The target is ASZ1 from Neognathae, possibly a single domain of the protein.

Target sequence: MLQADKNEALKKALFRGDASLIEELLNSGISIETSFQFGWTPLMCAASVANFAVVRLLLDRGANACFEIDKYTVLMAACTAQASEENILNTVELLLSRNADPNLTCRY

Starting nanobody (numbered sequentially, as is the target): QVQLQESGGGLVQAGGSLRLSCAASGNTFSNMPMGWYRQAPGKEREFVAGIIFEFPTYADSVKGRFTISRDNAKNTVYLQMNSLKPEDTAVYYCAAMILGSYEDYWGQGTQVTVSS

Predicted starting complex, target first:
């Protein structure tokens, strides 16, 4: 599978919440900090759909909870998700518990 | 489906200015991530500028010279390009991403040519 095809498969899996495929692709060597369009990371993609299980999976594998693109943070992506209020709140609480804060320098 | 239509490209002398526009239509969102990439002949497509909600970002090579802005009522993004250099010569592509989707969208491109 070409590298571009693997990146696209990972992006699809992130938005679908396909945890087993996400793990397979990460284990195949795709960086957990790989960059999609506009510089989005896997964690930012998962946060944007407020998928708690996928966000936890990525954080447990060392994804940077403090990632930002010129002040647009992973936390902001979660807060603006098109998802239930419950899913948004749970995802935001998870990110905060892992030191996601637009004003903090992350050390993990 | 999202459709992107660029306009505003053309020929300009070094030091001049151009303003590019990109109108989005179809299944768009207010504040959807939008921006600009460019591709010179024989080179890979490279990021120029993007805007997510109200947060602009810029490639280092254009910072201070280019300004991205958005009109959410028209679903249109603008790229004001000042102090143009011959190395800015490229096809400029509008790009958009639908939040919560794996789909990326691209315009057909508009040529910008900066003469010495």
């Amino acid at each position: 599978m070409l590298q571009a095809d693997k990146n696209e498969a990972l992006k699809k899996a992130l938005f679908r919440g396909d945890a087993s495929l996400i793990e397979e692709l990460l284990n195949s060597g795709i960086s957990i900090e790989t960059s999609f369009q506009f510089g989005w990371t896997p964690l930012m993609c998962a946060a944007s759909v407020a998928n708690f299980a996928v966000v936890r999976l990525l954080l447990d594998r060392g994804a940077n909870a403090c990632f930002e693109i010129d002040k647009y943070t992973v936390l902001m992506a979660a807060c603006t998700a098109q998802a239930s209020e419950e899913n948004i709140l749970n995802t935001v609480e998870l990110l905060l518990s892992r030191n996601a804060d637009p004003n903090l320098t992350c050390r993990y | 489906q999202v459709q992107l239509q660029e306009s505003g490209g053309g020929l300009v002398q070094a030091g001049g200015s151009l303003r590019l526009s990109c109108a989005a239509s179809g299944n768009t969102f207010s504040n959807m991530p939008m921006g600009w990439y460019r591709q010179a002949p024989g080179k890979e497509r490279e990021f120029v500028a993007g805007i997510i909600f109200e947060f602009p970002t810029y490639a280092d090579s254009v910072k201070g010279r280019f300004t991205i802005s958005r009109d959410n009522a028209k679903n249109t993004v603008y790229l004001q390009m000042n102090s143009l250099k011959p190395e800015d010569t490229a096809v400029y592509y509008c790009a958009a991403m639908i939040l919560g989707s794996y789909e990326d969208y691209w315009g057909q491109g508009t040529q910008v040519t900066v003469s010495s």

Every structure and effect described here comes from computational prediction, and no binding was measured.

## Round 1: Phe55, Ser101 and Tyr102

The binder takes three replacements: Phe55 to Arg in CDR2, and Ser101 to Val and Tyr102 to Trp in CDR3. Phe55 lies against target Tyr72 and Met76, Ser101 grazes target Phe15, and Tyr102 meets target Lys11 and Lys12, with a backbone hydrogen bond to Lys11.

The variant ranks lower and has no reliable pose, so the starting sequence remains the working design. Putting a charge against a hydrophobic patch may hurt, but the three effects cannot be separated.

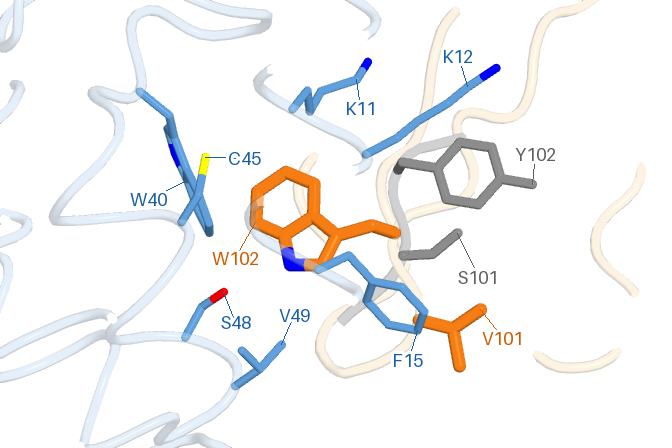
Binder Tyr102 to Trp and Ser101 to Val near target Lys11, Lys12 and Phe15, with old side chains gray, new ones orange and target residues blue. Throughout, dashed lines are the polar contacts of just the one model drawn; the text follows the consensus of the predictions, so the two can differ.

## Round 2: Gly35

Binder Gly35, in CDR1 at the edge of target Phe38, goes to Ala.

This is predicted to impair binding and is dropped. No dependable pose emerges, which suggests that even a methyl group may crowd the space beside the target's ring.

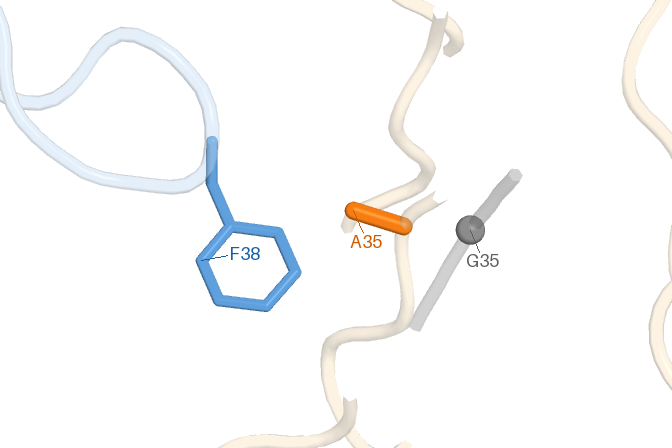
Binder Gly35 to Ala beside target Phe38.

## Round 3: Pro33 and Met34

Binder Pro33 and Met34, both in CDR1, each go to Ile. Pro33 rests on target Phe38, which Met34 only brushes.

The modelled interface improves, and this becomes the working design. Ile33 reaches target Trp40 as well as Phe38, while Ile34 stays marginal and binder Phe53 loses target Tyr72. A branched hydrocarbon plausibly suits the two aromatic rings, though neither replacement is tested alone.

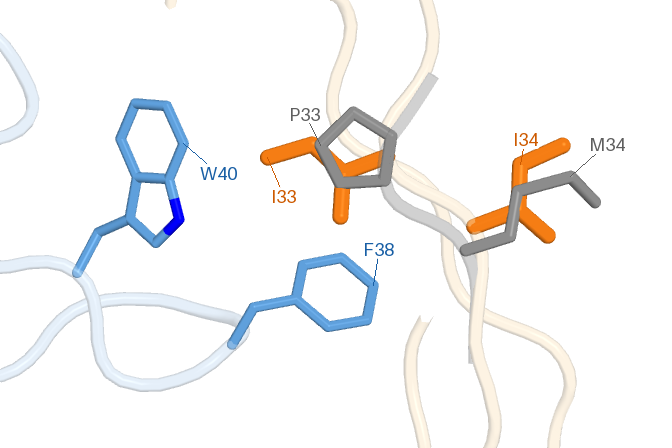
Binder Pro33 to Ile and Met34 to Ile with target Phe38 and Trp40.

## Round 4: Thr57

In CDR2, binder Thr57 goes to Ser. The threonine touches target Ile69 and Asp70.

The ranking is essentially unchanged, and Thr57 stays. Serine, lacking the methyl group, keeps Asp70 but loses Ile69, so that contact seems to contribute little.

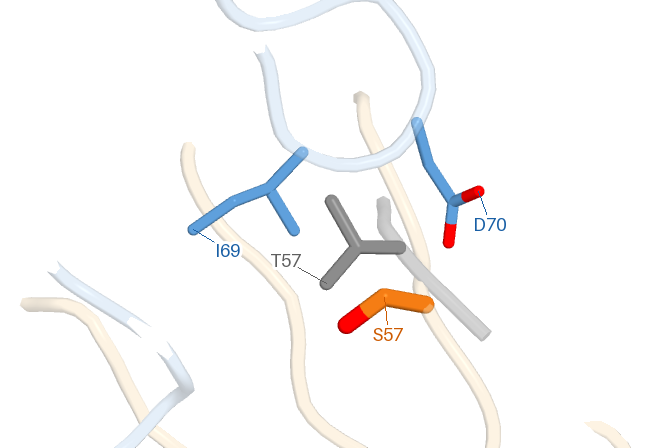
Binder Thr57 to Ser next to target Ile69 and Asp70.

## Round 5: Tyr105

Binder Tyr105, a CDR3 residue in faint contact with target Gln37, goes to Phe.

Predicted binding is about the same, so Tyr105 is retained. Phenylalanine is just as peripheral, and the hydroxyl appears dispensable.

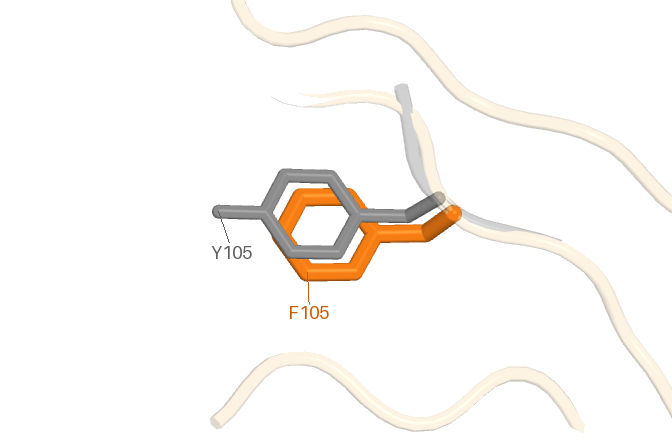
Binder Tyr105 to Phe, with no target residue near enough to draw.

## Round 6: Ala95

At the base of CDR3, binder Ala95 goes to Gln. The alanine just skims target Gln37 and Phe38.

The modelled interface deteriorates sharply, and Ala95 stays. Gln95 presses against target Phe38, while binder Tyr37 loses its packing there. Binder Phe55 also loses target Met76, and binder Tyr58 its backbone hydrogen bond to target Asp70. New hydrogen bonds elsewhere do not compensate. The long polar side chain probably intrudes on a snug site and shifts the binder.

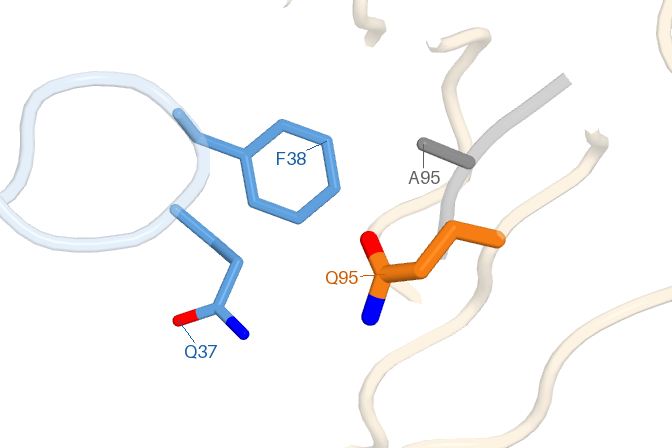
Binder Ala95 to Gln with target Gln37 and Phe38.

## Round 7: Tyr102

Binder Tyr102 goes to Pro. In the working design, this tyrosine leans on target Lys12.

The variant is predicted to bind more tightly and is carried forward. Pro102 sits against target Lys11, Lys12 and Phe15, and its backbone hydrogen-bonds to Lys11. Proline may hold the loop in a shape that fits this helix. The gain comes despite binder Ile52 losing target Trp40 and binder Lys63 losing its salt bridge to target Asp70.

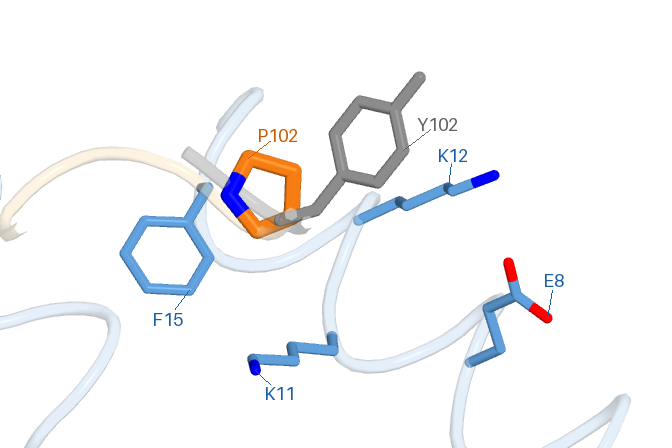
Binder Tyr102 to Pro near target Lys11, Lys12 and Phe15.

## Round 8: Pro102

Binder Pro102, with its hydrogen bond to target Lys11 and its packing along Lys11, Lys12 and Phe15, goes to Val.

Valine ranks lower, so proline stays. Val102 holds only Lys12, although binder Met97 picks up target Lys11 and the salt bridge to target Asp70 returns. Since valine is similar in size and also nonpolar, proline's advantage likely involves backbone shape.

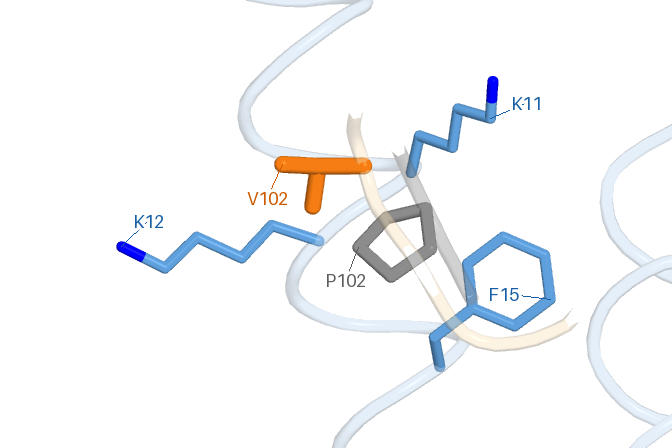
Binder Pro102 to Val facing target Lys11, Lys12 and Phe15.

## Round 9: Ile33 and Phe53

Binder Ile33 goes back to Pro, and Phe53 in CDR2 goes to Tyr. Ile33 covers target Phe38 and Trp40, and Phe53 meets target Tyr72 and Thr80.

The pair is predicted to destabilize the complex considerably and is discarded. Both positions keep their partners, and Tyr53 even adds a hydrogen bond to Thr80, so the local contacts do not explain the drop. Farther away, binder Pro102 loses its packing with target Lys11 and Phe15, hinting at a shift across the interface.

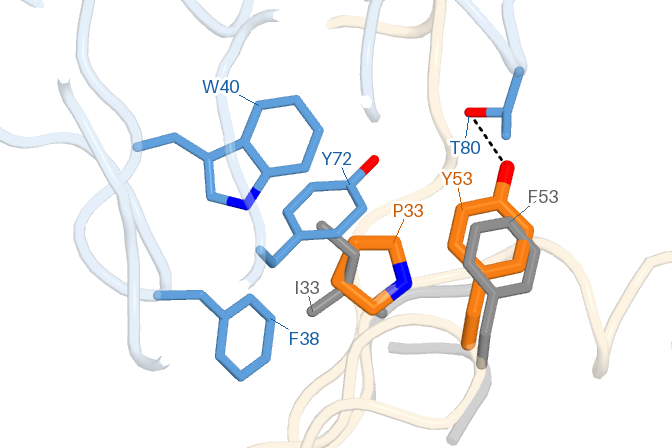
Binder Phe53 to Tyr and Ile33 to Pro with target Phe38, Trp40, Tyr72 and Thr80.

## Round 10: Gly100

Binder Gly100 goes to Met. This CDR3 glycine lightly contacts target Phe15, Ser48 and Val49.

Weaker binding is predicted, and Gly100 stays. Met100 lies against target Gln82 instead, and binder Asn31 gains a hydrogen bond to that residue. The loop may need glycine's small size or flexibility to settle near the target's helices.

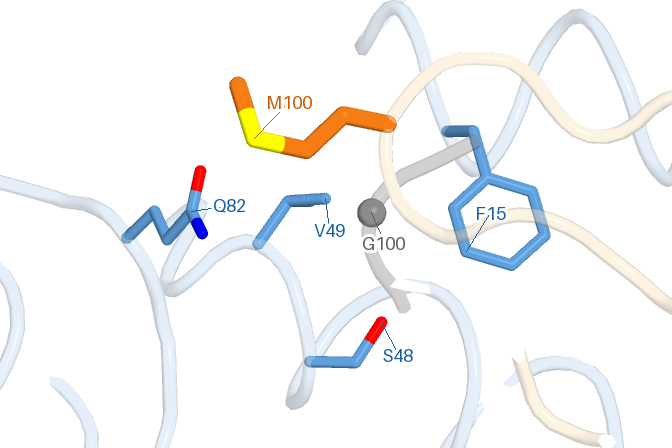
Binder Gly100 to Met among target Phe15, Ser48, Val49 and Gln82.

## Round 11: Pro56, Leu99 and Pro102

The binder's replacements are Pro56 to Gly, Leu99 to His and Pro102 to Gln. Pro56 grazes target Asp70, Leu99 rests on target Trp40, and Pro102 engages target Lys11, Lys12 and Phe15.

The combination ranks lower and is set aside. Gly56 remains marginal. His99 keeps Trp40, adds target Ser48 and Thr80, and hydrogen-bonds to target Tyr72 and Thr80, while Gln102 loses Lys11. Burying a polar ring or loosening two loops by removing prolines could outweigh the new bonds.

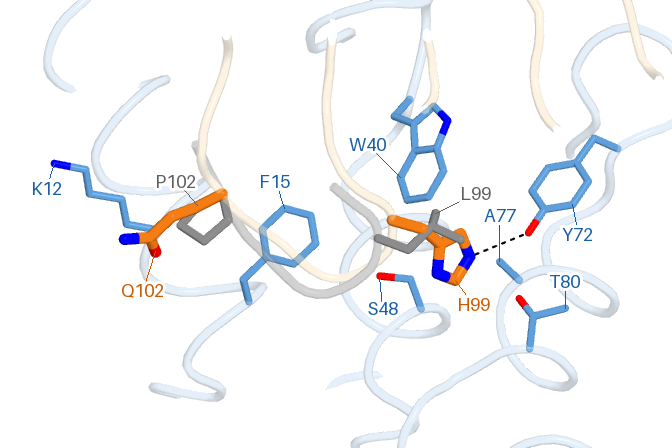
Binder Leu99 to His and Pro102 to Gln with target Lys12, Phe15, Trp40, Ser48, Tyr72 and Thr80.

## Round 12: Gly35, Ile52 and Tyr58

Binder Gly35 goes to Val, Ile52 to Gln and Tyr58 to Leu. Gly35 borders target Phe38, Ile52 contacts target Tyr72, and Tyr58 brushes target Asp70.

The variant ranks far lower and is dropped. It cannot be placed on the target with any certainty. Crowding at position 35 would agree with round 2, although the other replacements may contribute.

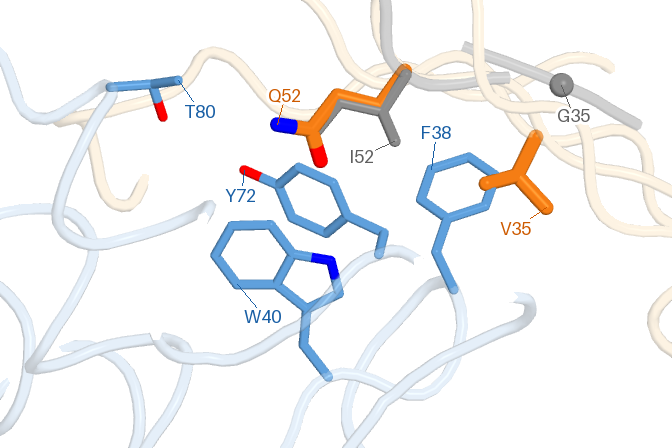
Binder Ile52 to Gln and Gly35 to Val, laid onto the earlier design's pose, with target Phe38, Trp40 and Tyr72.

## Round 13: Ile52, Pro56 and Asp104

Binder Ile52 goes to Val, Pro56 to Phe and Asp104, in CDR3, to Glu. Ile52 touches target Tyr72, Pro56 skims target Asp70, and Asp104 forms a salt bridge with target Lys11 while lying against target Gln37.

The modelled interface holds roughly steady, and the working design stands. All those contacts survive, though Glu104 also comes near the like-charged target Glu8. Keeping a hydrophobe at 52 and an acid at 104 probably preserves what matters.

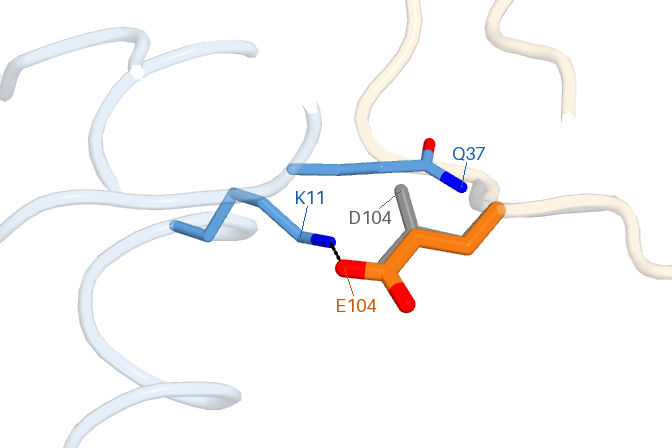
Binder Asp104 to Glu with target Lys11 and Gln37.

## Round 14: Phe53 and Pro102

Binder Phe53 goes to Tyr and Pro102 to Asp. Phe53 contacts target Tyr72 and Thr80, and Pro102 sits along target Lys11, Lys12 and Phe15.

Together they are predicted to impair binding, and neither is kept. Tyr53 retains only Thr80. Asp102 leaves its helix partners and merely grazes target Glu8, forming no salt bridge with the lysines. Lost packing at 102 is a plausible cause, though it is not isolated.

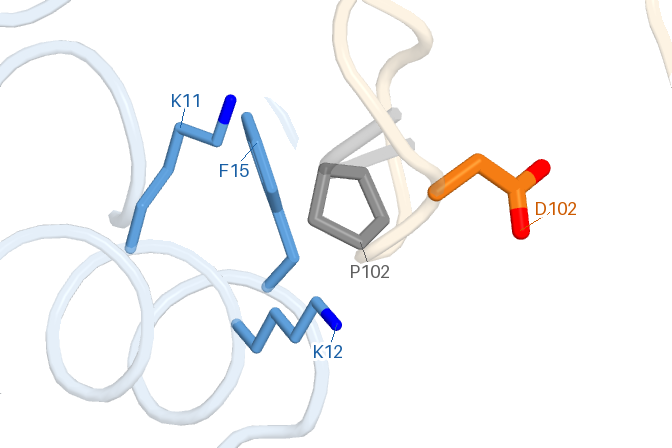
Binder Pro102 to Asp near target Lys11, Lys12 and Phe15.

## Round 15: Asp104

Binder Asp104, which pairs with target Lys11 and touches target Gln37, goes to Arg.

Much weaker binding is predicted, so Asp104 stays. The nanobody adopts a different pose, with Arg104 hydrogen-bonding to the backbone of target Thr80 and Ala81. Reversing the charge likely turns attraction to Lys11 into repulsion.

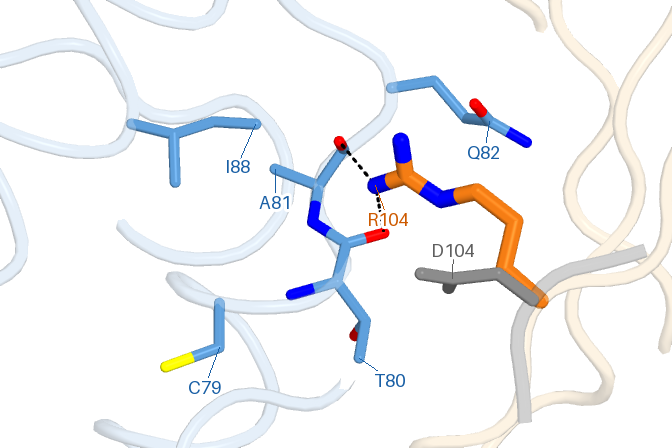
Binder Asp104 to Arg near target Thr80 and Ala81, with the old binder laid onto the new pose.

## Round 16: Ile34, Phe53 and Leu99

Binder Ile34 returns to Met, Phe53 goes to Tyr and Leu99 goes to Ile. Ile34 brushes target Phe38, Phe53 meets target Tyr72 and Thr80, and Leu99 lies on target Trp40.

This set is predicted to stabilize the complex and becomes the working design. Ile99 spans Trp40 and target Ser48, Tyr53 keeps only Thr80, and Met34 stays marginal. Binder Ile52 regains target Trp40, binder Ala95 closes on target Phe38, and binder Lys63 again pairs with target Asp70, though contacts with target Gln37 and Phe15 thin out. Closer packing around the target's aromatic pair may explain the gain, but no single replacement can claim it.

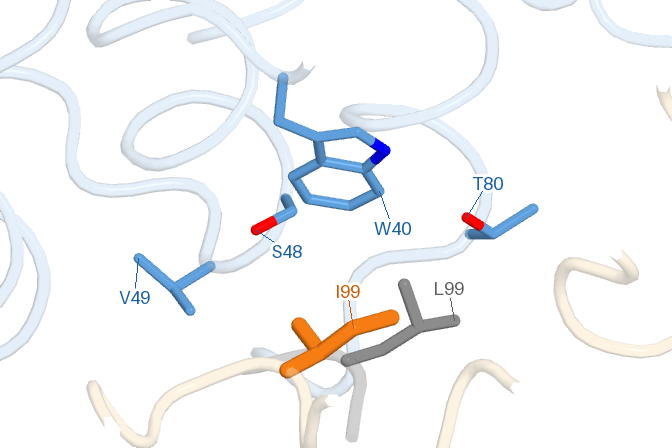
Binder Leu99 to Ile with target Trp40, Ser48, Val49 and Thr80.

## Round 17: Met34, Ala96 and Gly100

Binder Met34 goes to Ile, and Ala96 and Gly100 each go to Val. All touch the target only lightly: Met34 at Phe38, Ala96 at Gln37 and Phe38, and Gly100 at Phe15 and Val49.

The modelled interface deteriorates markedly, and the variant is dropped. Ile34 and Val96 only graze Phe38, and Val100 makes no consistent contact. Binder Ala95 loses target Phe38, and binder Tyr105 loses its backbone hydrogen bond to target Gln37. Since Ile34 appears in earlier working designs, distortion of CDR3 by the branched valines seems the likelier cause.

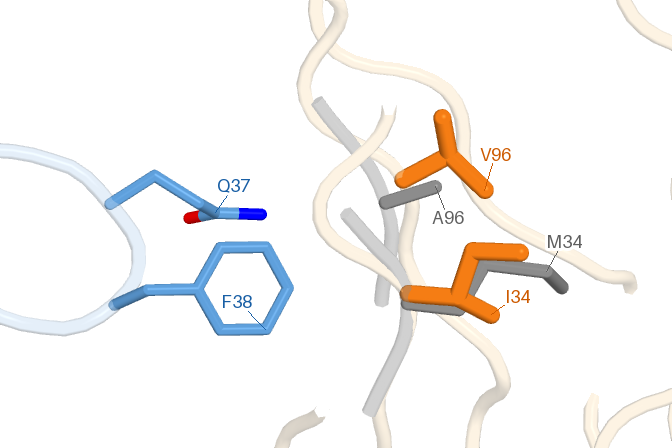
Binder Ala96 to Val and Met34 to Ile beside target Gln37 and Phe38.

## Round 18: Ile99 and Pro102

Binder Ile99 goes back to Leu, and Pro102 goes to Phe. Ile99 contacts target Trp40 and Ser48, and Pro102 contacts target Lys11 and Lys12.

The variant ranks about level, and the working design is kept. Leu99 loses Ser48. Phe102 gives up Lys12 but lies against target Lys11, Leu14 and Cys45, with a backbone hydrogen bond to Lys11. Its hydrophobic reach may offset the losses, so proline is apparently not the only workable choice.

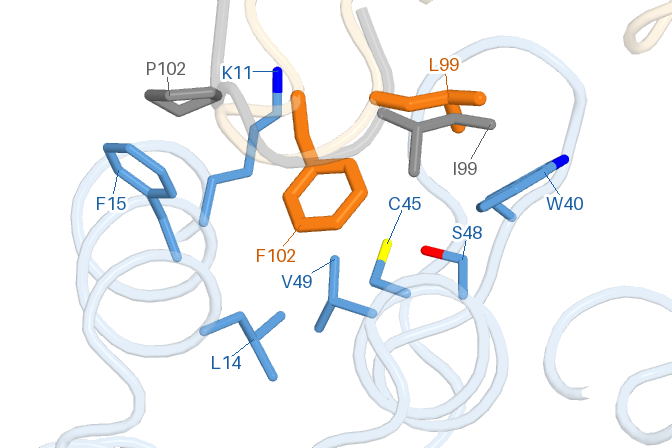
Binder Pro102 to Phe and Ile99 to Leu with target Lys11, Leu14, Trp40, Cys45 and Ser48.

## The resulting design

The best design overall comes from round 16. It ranks far higher than the start, has a confidently predicted interface, and carries Pro33 to Ile, Phe53 to Tyr, Leu99 to Ile and Tyr102 to Pro.

Final sequence: QVQLQESGGGLVQAGGSLRLSCAASGNTFSNMIMGWYRQAPGKEREFVAGIIYEFPTYADSVKGRFTISRDNAKNTVYLQMNSLKPEDTAVYYCAAMIIGSPEDYWGQGTQVTVSS

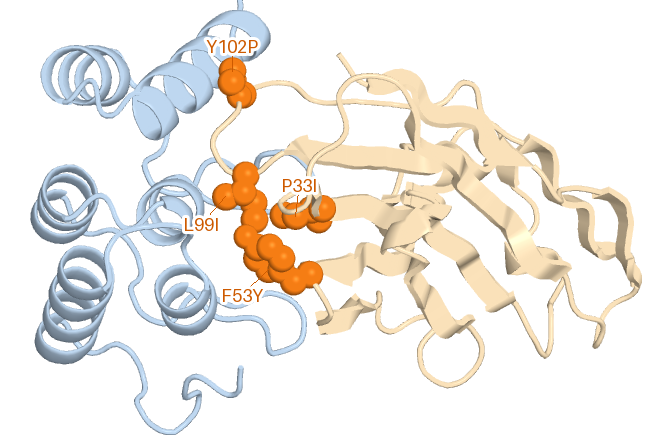
The whole complex, with the target pale blue, the binder pale orange and side chains that differ from the start as orange spheres.

## What the predictions favor

The predictions favor hydrophobic cover for target Phe38 and Trp40, supplied by binder Ile33, Tyr37, Phe47, Ile52, Met97 and Ile99, with Tyr37 also hydrogen-bonding to the backbone of Phe38. Alongside, binder Phe55 covers target Tyr72 and Met76, and an aromatic ring at binder position 53 meets target Thr80.

At the target's Lys11 helix, they favor an acid at binder position 104 and proline at 102, where phenylalanine may also serve. Target Asp70 takes a salt bridge from binder Lys63 and a backbone hydrogen bond from binder Tyr58.

Avoid a positive charge at binder position 104, and avoid enlarging binder Gly35, Ala95, Gly100 and possibly Ala96, which seem to leave room for the target or let the loop fit. Extra hydrogen bonds alone do not reliably raise a design's rank.